A histidine on one of the target's helices sits in the middle of this site, with framework, CDR2 and CDR3 residues of a nanobody gathered around it. The target is a co-chaperone DjlA N-terminal domain-containing protein from Alteromonas macleodii, possibly just one domain of it. All structures and binding changes here are computed predictions, and none has been measured.

Target sequence: MLDNDEKQAFNEALLKLMLLIYRIDHKITLAEQDKFDEIKRRMDWQSTINIESYITHASGLVSQYVNEKRPLDLLKAIREDLNYDPKLAIGMAQAMMDIDQSRHEDEEEIMSYLTTKLTIAA

Starting nanobody: QVQLQESGGGLVQPGGSLRLSCAASGSDFRPYDFGWYRQPPGKQREWVATILSNGSTIYADSVKGRFAISRDNAKNTVYLQMNDLKPEDTAVYYCNALTAARSSWGQGTQVTVSS

The predicted pose of the binder on its target:
Amino acid sequence: MLDNDEKQAFNEALLKLMLLIYRIDHKITLAEQDKFDEIKRRMDWQSTINIESYITHASGLVSQYVNEKRPLDLLKAIREDLNYDPKLAIGMAQAMMDIDQSRHEDEEEIMSYLTTKLTIAA
Amino acid sequence: QVQLQESGGGLVQPGGSLRLSCAASGSDFRPYDFGWYRQPPGKQREWVATILSNGSTIYADSVKGRFAISRDNAKNTVYLQMNDLKPEDTAVYYCNALTAARSSWGQGTQVTVSS
């Protein structure tokens, strides 16, 4: 296993996190879509999986968790992968949530999970 | 860490059927979601189908209505039933644990749909 495998697992987890935030608010703004597109463009995607195919899969997966009212279960599932760069994960989540300047209660729950459950290196 | 092994591929005529198996070992299978992916000749891997731990399923548009993903928790196995196979379904098929930390890709199983 190469260090790139851990970075790629983080990339996948980060996409799921961003899609979760994007989906949970039920309001999709142009600014939020622009921010997600920026993250996607800058991501160093290191997988044999086509990134657009992965995003299609991840969007469906996230929607199932949200429709089942289990967003924290998804966060628990990706937590170890987010720990590759927890400051980046928290920073990106915060940037995405702050775009419309109105936080949904579910977004506060997500941010609380991230800030209390991710392992932040000293 | 979940370890996965694919099997059940082969050569089949268009319109035919195959069932792929993905045997899981190494830890409790039940809490994880699983997916099937495929890599057509000369292309990147693409997602095919997902089954959540609670049994909910999601399919790529290109296989919806023809493929069915299922799981048997007692056997720690995920299946992909492929019906009405087309030449464009020719690929190496892989399974992966989607919500387990850092699953490795196996060798996959070859499916060839040819006249």

Numbering runs sequentially along each chain, with no antibody scheme. The histidine is target H57, and it meets binder W47, T50 and L98. Farther along its helix, target G60, L61, Q64, Y65 and E68 face the binder's CDR2, with D33 of CDR1 also reaching Y65. The binder's framework holds the target loop from T48 to N50, while CDR3 reaches target E6, K16, A77 and E80. Every mutation is in the nanobody, and each trial is compared with the parent, meaning the best design so far.

Trial 1 makes D33R in CDR1, which is predicted to be strongly deleterious. In the parent, the aspartate lies against target Y65 and hydrogen bonds to it. The variant cannot be placed reliably on the target. A long, positive side chain probably fits poorly where a short acid sat, especially with target R70 nearby.

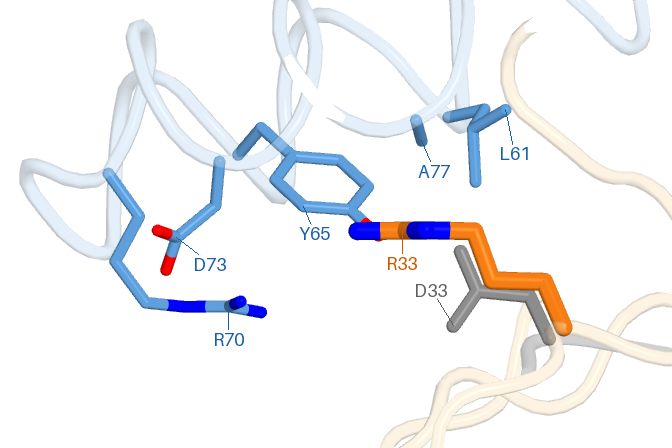
D33R laid onto the parent's pose near target L61, Y65 and R70, with the old side chain gray, the new one orange and target residues blue. The close-ups each come from a single predicted structure, whose polar contacts are dashed; the text counts only contacts that most of the models share.

Trial 2 combines I58E, L98E and R102L, and the predicted effect is strongly deleterious. Binder I58 rests on target G60, L98 touches H57 and hydrogen bonds to K16 through its backbone, and R102 lies against E6. Two hydrophobic side chains become acids and a positive charge leaves an acidic neighborhood, but with no dependable pose the blame cannot be divided.

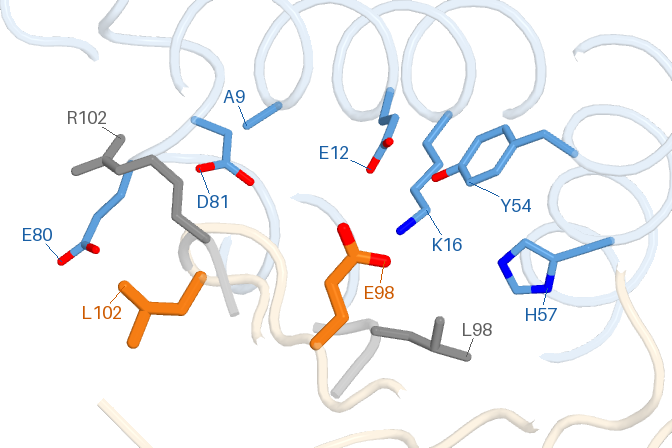
L98E and R102L laid onto the parent's pose, among target E12, K16, H57, E80 and D81.

Trial 3, with D33E, T99G and S104V, is predicted to be highly deleterious, and its binding mode is unresolved. Glutamate keeps the charge of D33 but may overshoot target Y65, while glycine removes the side chain that touches target A77. Binder S104 has no lasting contact to lose. None of these effects is isolated.

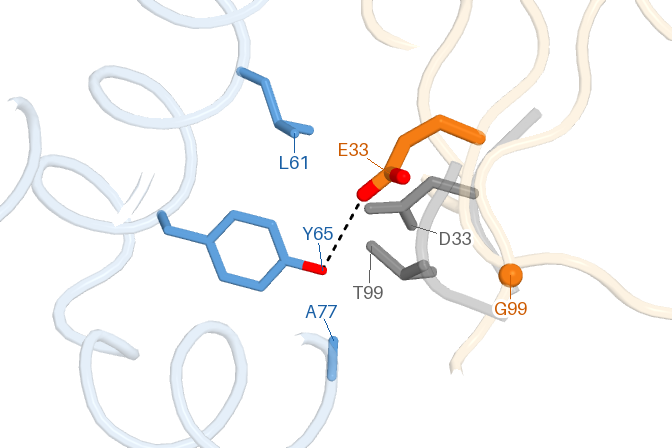
D33E and T99G beside target L61, Y65 and A77.

Trial 4 tests L52Q alone, and the prediction is strongly deleterious. The CDR2 leucine nestles against target L61, Q64 and Y65. Glutamine keeps those neighbors and adds hydrogen bonds to target Q64 and R70, while binder W47 loses touch with target T56. The likely lesson is that new hydrogen bonds do not repay the cost of putting an amide on a largely hydrophobic patch.

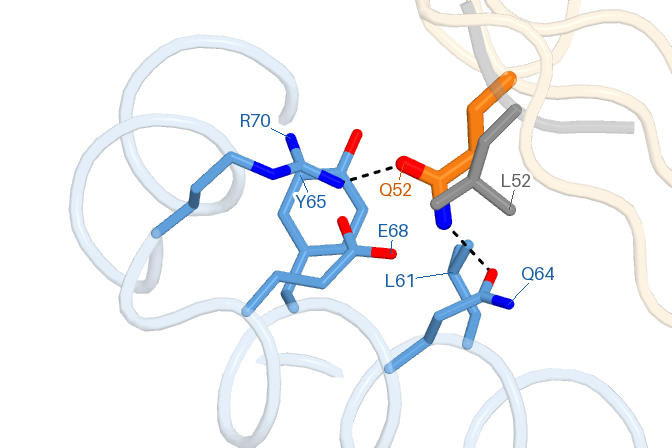
L52Q among target L61, Q64, Y65, E68 and R70.

Trial 5 repeats L52Q alongside L98G and R102Q, a set predicted to be severely deleterious. No convincing complex emerges. L52Q is already costly by itself, so this says little about removing the leucine beside target H57 or the arginine beside target E6.

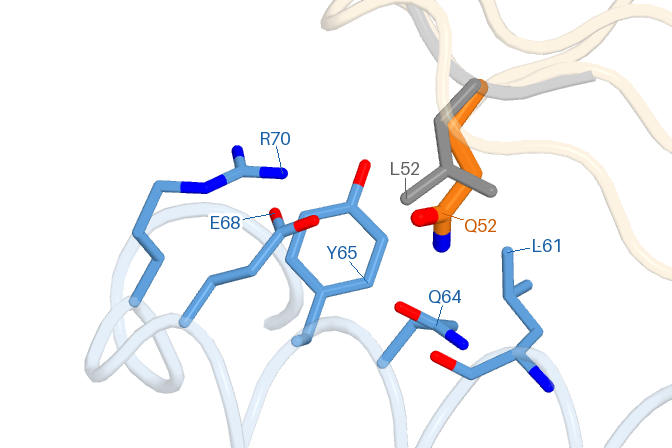
L52Q laid onto the parent's pose, facing target L61, Q64 and Y65.

In trial 6, N54H, S56N and L98S are together predicted to be strongly deleterious. Binder N54 and S56 both hydrogen bond to target E68, and larger replacements could disturb that geometry. Serine at 98 also offers less surface to target H57. The variant's position is too uncertain to tell these possibilities apart.

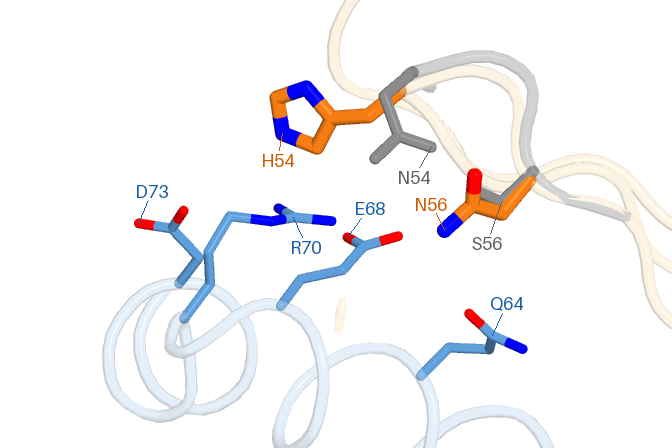
N54H and S56N laid onto the parent's pose, near target Q64, E68 and R70.

Trial 7 makes L52E, with a strongly deleterious predicted effect and no trustworthy pose. The leucine's spot against target L61 and Y65 would now hold a carboxylate, which is costly to strip of water and would sit near target E68. Together with L52Q, this suggests that the position needs a nonpolar side chain.

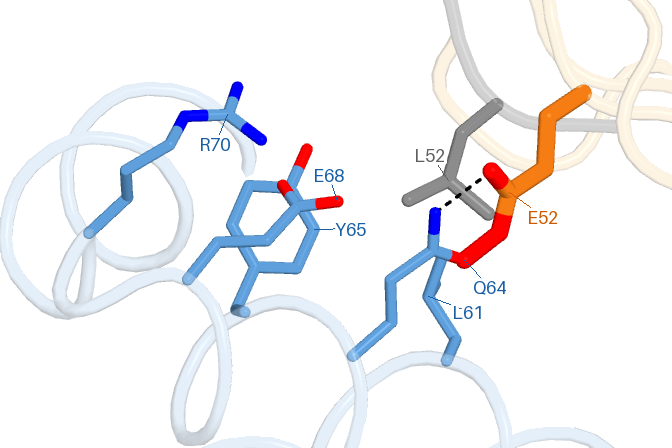
L52E beside target L61, Q64, Y65 and E68.

Trial 8 brings I58S, T99A and S104Y, predicted to be highly deleterious as a group. It shrinks the side chains that meet target G60 and A77 and adds a ring where there was no stable contact. Lost packing is a plausible cause, though the variant does not dock clearly enough to show it.

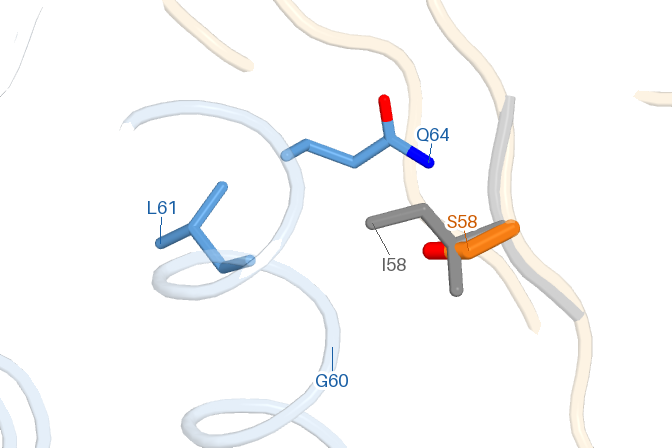
I58S laid onto the parent's pose, opposite target G60, L61 and Q64.

For trial 9, D33M, T50G and S104R are predicted to be deleterious. The binder shifts, and M33 lies against target H57, G60 and L61 instead of Y65. Glycine at 50 gives up the hydrogen bond to H57, which binder Y37 now reaches, and R104 finds no regular partner. In CDR2, L52 leaves target L61, and N54 and S56 both let go of E68. The new arrangement apparently does not make up for what it displaces.

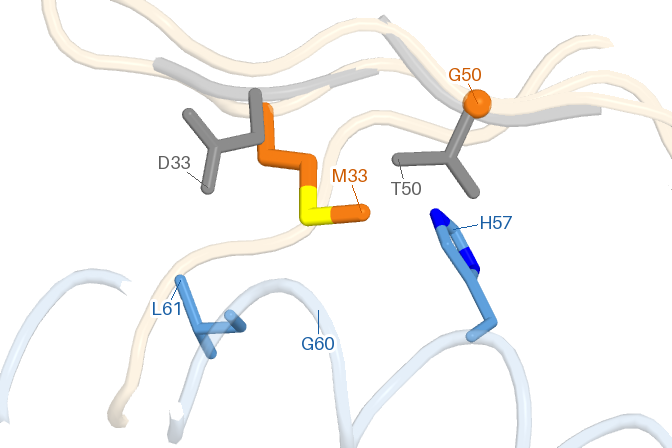
D33M and T50G with target H57, G60 and L61, the old binder laid onto the new pose.

Trial 10 is the single mutation D33S, predicted to be strongly deleterious. Serine is small and can hydrogen bond, yet the variant has no well-defined place on the target. Avoiding bulk is therefore not enough, and the interaction with target Y65 may depend on both the reach and the charge of aspartate.

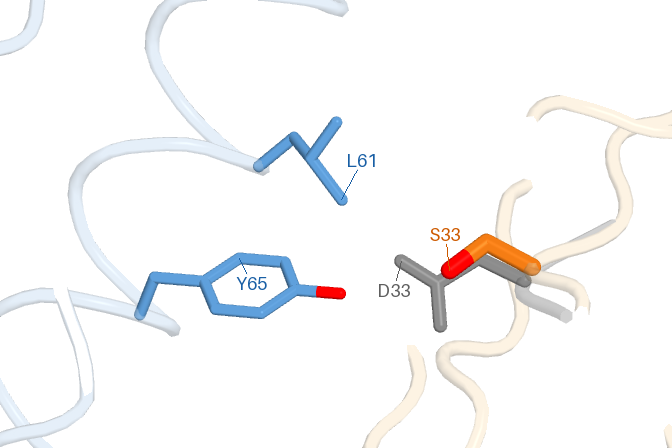
D33S laid onto the parent's pose, next to target L61 and Y65.

Trial 11 makes N54Q, which is predicted to be beneficial. Asparagine hydrogen bonds to target E68, whereas glutamine, one methylene longer, lies against target R70 and hydrogen bonds there. Binder S56 still holds E68, so the loop plausibly gains a partner without abandoning one. The grip on target H57 also changes, with a new hydrogen bond from W47 and packing from T50. N54Q is carried forward into the new parent.

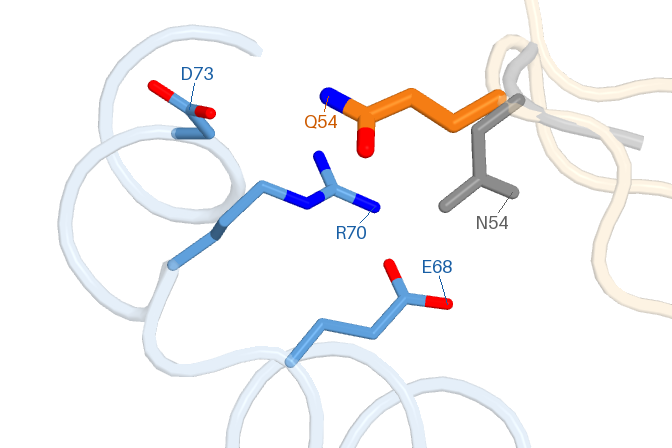
N54Q with target E68, R70 and D73.

Trial 12 adds T50M, S56Y and L98Q, and the predicted result is severely deleterious. Binder T50 and L98 both contact target H57, and methionine cannot reproduce the threonine's hydroxyl bond. Tyrosine is also far larger than the serine facing target E68. Crowding at either place is possible, but there is no reliable structure to check.

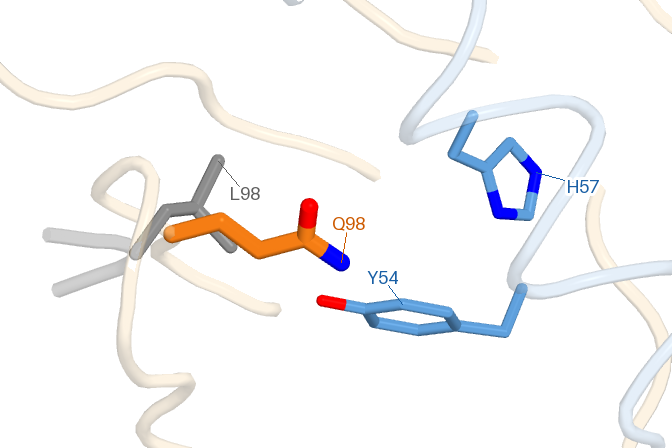
L98Q near target Y54 and H57.

Trial 13 introduces L52R, S56R and T99S, also predicted to be strongly deleterious. Arginine might look like a good partner for target E68, but these two would sit near each other and target R70, and one replaces the leucine on the hydrophobic patch. T99S trims the side chain touching target A77. The pose is uncertain, so the individual costs are unknown.

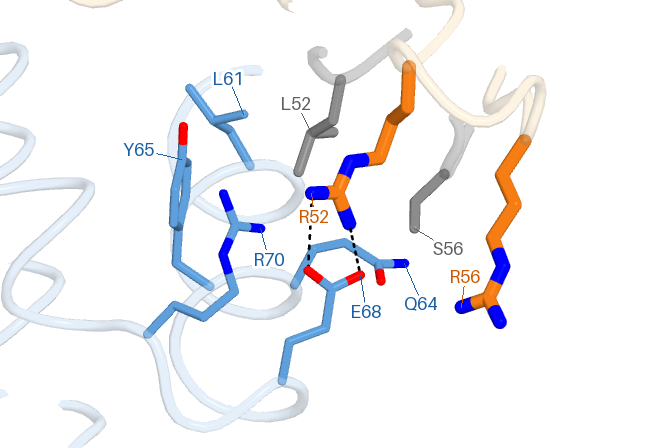
L52R and S56R around target L61, Y65, E68 and R70.

Trial 14 combines S56G, I58L and L98D, and is predicted to be beneficial. Glycine gives up the hydrogen bond to target E68. Leucine at 58 covers target G60, L61 and Q64, as the isoleucine does in this parent. The clearest change is at 98, where aspartate forms a salt bridge with target K16 and a hydrogen bond to H57, replacing leucine's backbone bond and packing. Elsewhere, binder D33 gains contact with target L61 and R102 gains a backbone hydrogen bond to D81, while W47 loses its hydrogen bond to H57.

A short acid between a lysine and a histidine makes chemical sense, but no variant isolates it, and the set containing L98E fared badly. All three mutations pass into the new parent.

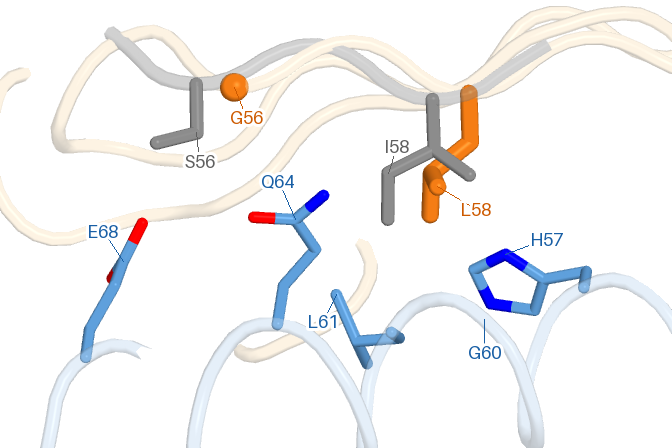
I58L and S56G along target G60, L61, Q64 and E68.

Trial 15, with L52I, S53Y and R102Y, is predicted to be neutral. Isoleucine keeps the leucine's contacts with target L61, Q64 and Y65, consistent with a hydrophobic preference. Binder Y53 gains a backbone hydrogen bond to target R70 as Q54 stops resting on it. Y102 gives up the salt bridge that R102 makes with target E6 in this parent, but lies against E6 and E80 and keeps the backbone bond to D81. Gains and losses may cancel, and the parent stays.

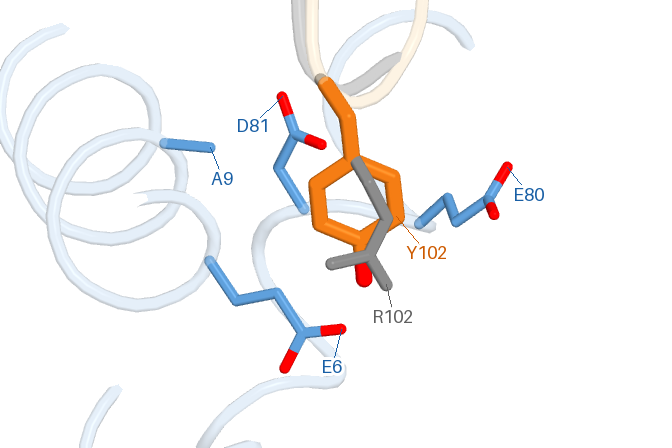
R102Y among target E6, A9, E80 and D81.

In trial 16, the prediction for L52T, Q54A and L58S is deleterious. T52 loses target L61 and hydrogen bonds to E68, A54 touches E68 instead of R70, and S58 retains only G60. Binder G56 and T57 add backbone hydrogen bonds, and W47 regains its bond to target H57. CDR3 loosens, however, as D98 loses H57, T99 loses A77 and R102 loses its packing against E6. Again, polar contacts seem a poor trade for covering target L61.

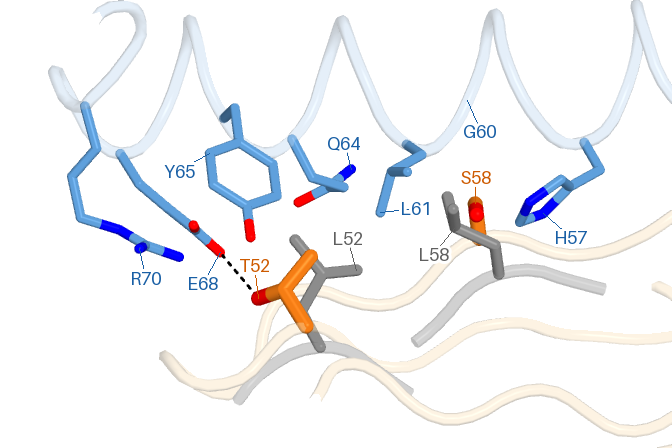
L52T and L58S facing target G60, L61, Q64, Y65 and E68.

Trial 17 isolates L58Q, which is predicted to be strongly deleterious. Glutamine stays on target G60 and hydrogen bonds to Q64, but the leucine's packing against L61 and Q64 is gone. The binder shifts, D33 no longer rests on target L61 or Y65, and D98 loses its bond to H57. A hydrophobic residue at 58 probably helps seat the whole interface.

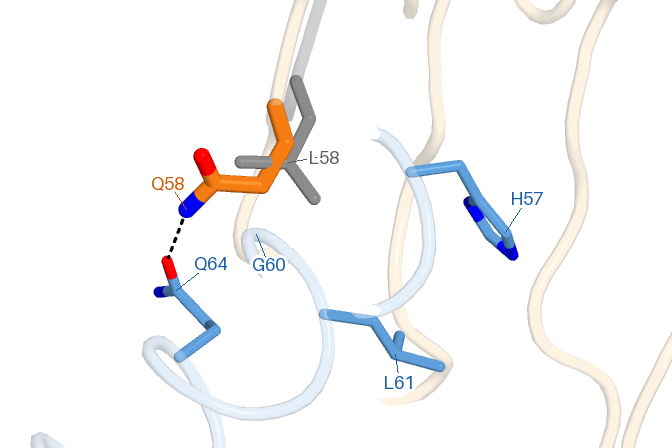
L58Q beside target H57, G60, L61 and Q64.

Trial 18 makes D33F, and its predicted effect is highly deleterious. The ring contacts target L61, Q64 and Y65 but cannot keep the hydrogen bond to Y65. Binder L52 leaves target L61 and picks up G60, T50 stops packing against H57, and Q44 against N50. Despite added contacts from binder W47 and S53, phenylalanine appears to compete for a patch that L52 already fills.

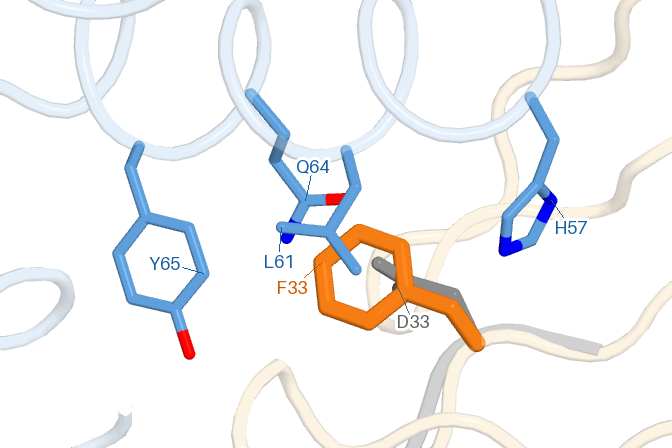
D33F with target H57, L61, Q64 and Y65, the old binder laid onto the new pose.

Trial 19 tests T50I, predicted to be strongly deleterious, with no credible docking. Threonine both touches target H57 and hydrogen bonds to it. Isoleucine keeps the branched shape but is larger and has no hydroxyl. The glycine and methionine tried here lack that group too, which points to the hydrogen bond as important.

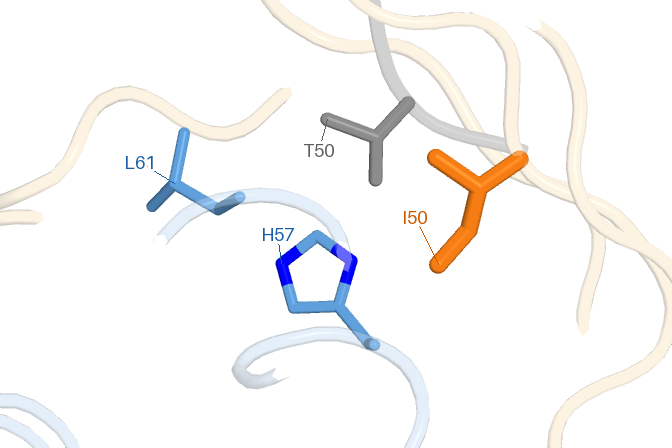
T50I next to target H57 and L61.

The best design overall is the one from trial 14. It carries N54Q, S56G, I58L and L98D, has a confidently modelled interface, and is predicted to bind far better than the starting nanobody.

Final nanobody: QVQLQESGGGLVQPGGSLRLSCAASGSDFRPYDFGWYRQPPGKQREWVATILSQGGTLYADSVKGRFAISRDNAKNTVYLQMNDLKPEDTAVYYCNADTAARSSWGQGTQVTVSS

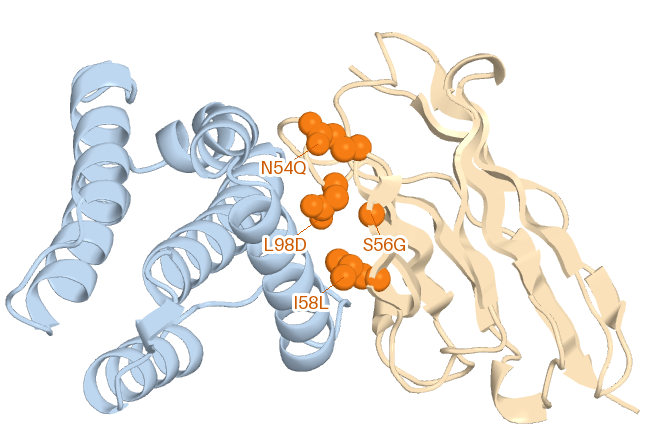
The whole final complex, with the target pale blue, the binder pale orange and the side chains that differ from the start as orange spheres.

For this target, the predictions favor hydrophobic cover over G60, L61, Q64 and Y65, with precisely sized polar residues around it. The cover comes from leucine at binder 52 and leucine or isoleucine at 58, and isoleucine at 52 is tolerated in one combination. Binder 33 is best left as aspartate for target Y65, and 50 as threonine for target H57. Aspartate at 98, bridging target K16 and H57, is favored in the company of G56 and L58. Glutamine is preferred to asparagine at 54, where it reaches target R70, although its hydrogen bond there does not persist in the final model.

Binder T99 against target A77 and R102 against E6 and D81 complete the CDR3 side, though neither is tested alone and tyrosine can stand in at 102 within a neutral set. Framework Y37, Q44, R45 and W105 hold the target's T48 to N50 loop, and W47 meets S53, T56 and H57. These are never mutated, so their importance is inferred from contacts only.

The predictions argue against polar or charged side chains at 52 and 58, even ones that add hydrogen bonds, and against replacing D33 or removing the hydroxyl at 50. Enlarging 56 also looks risky, though that evidence comes only from combined mutations.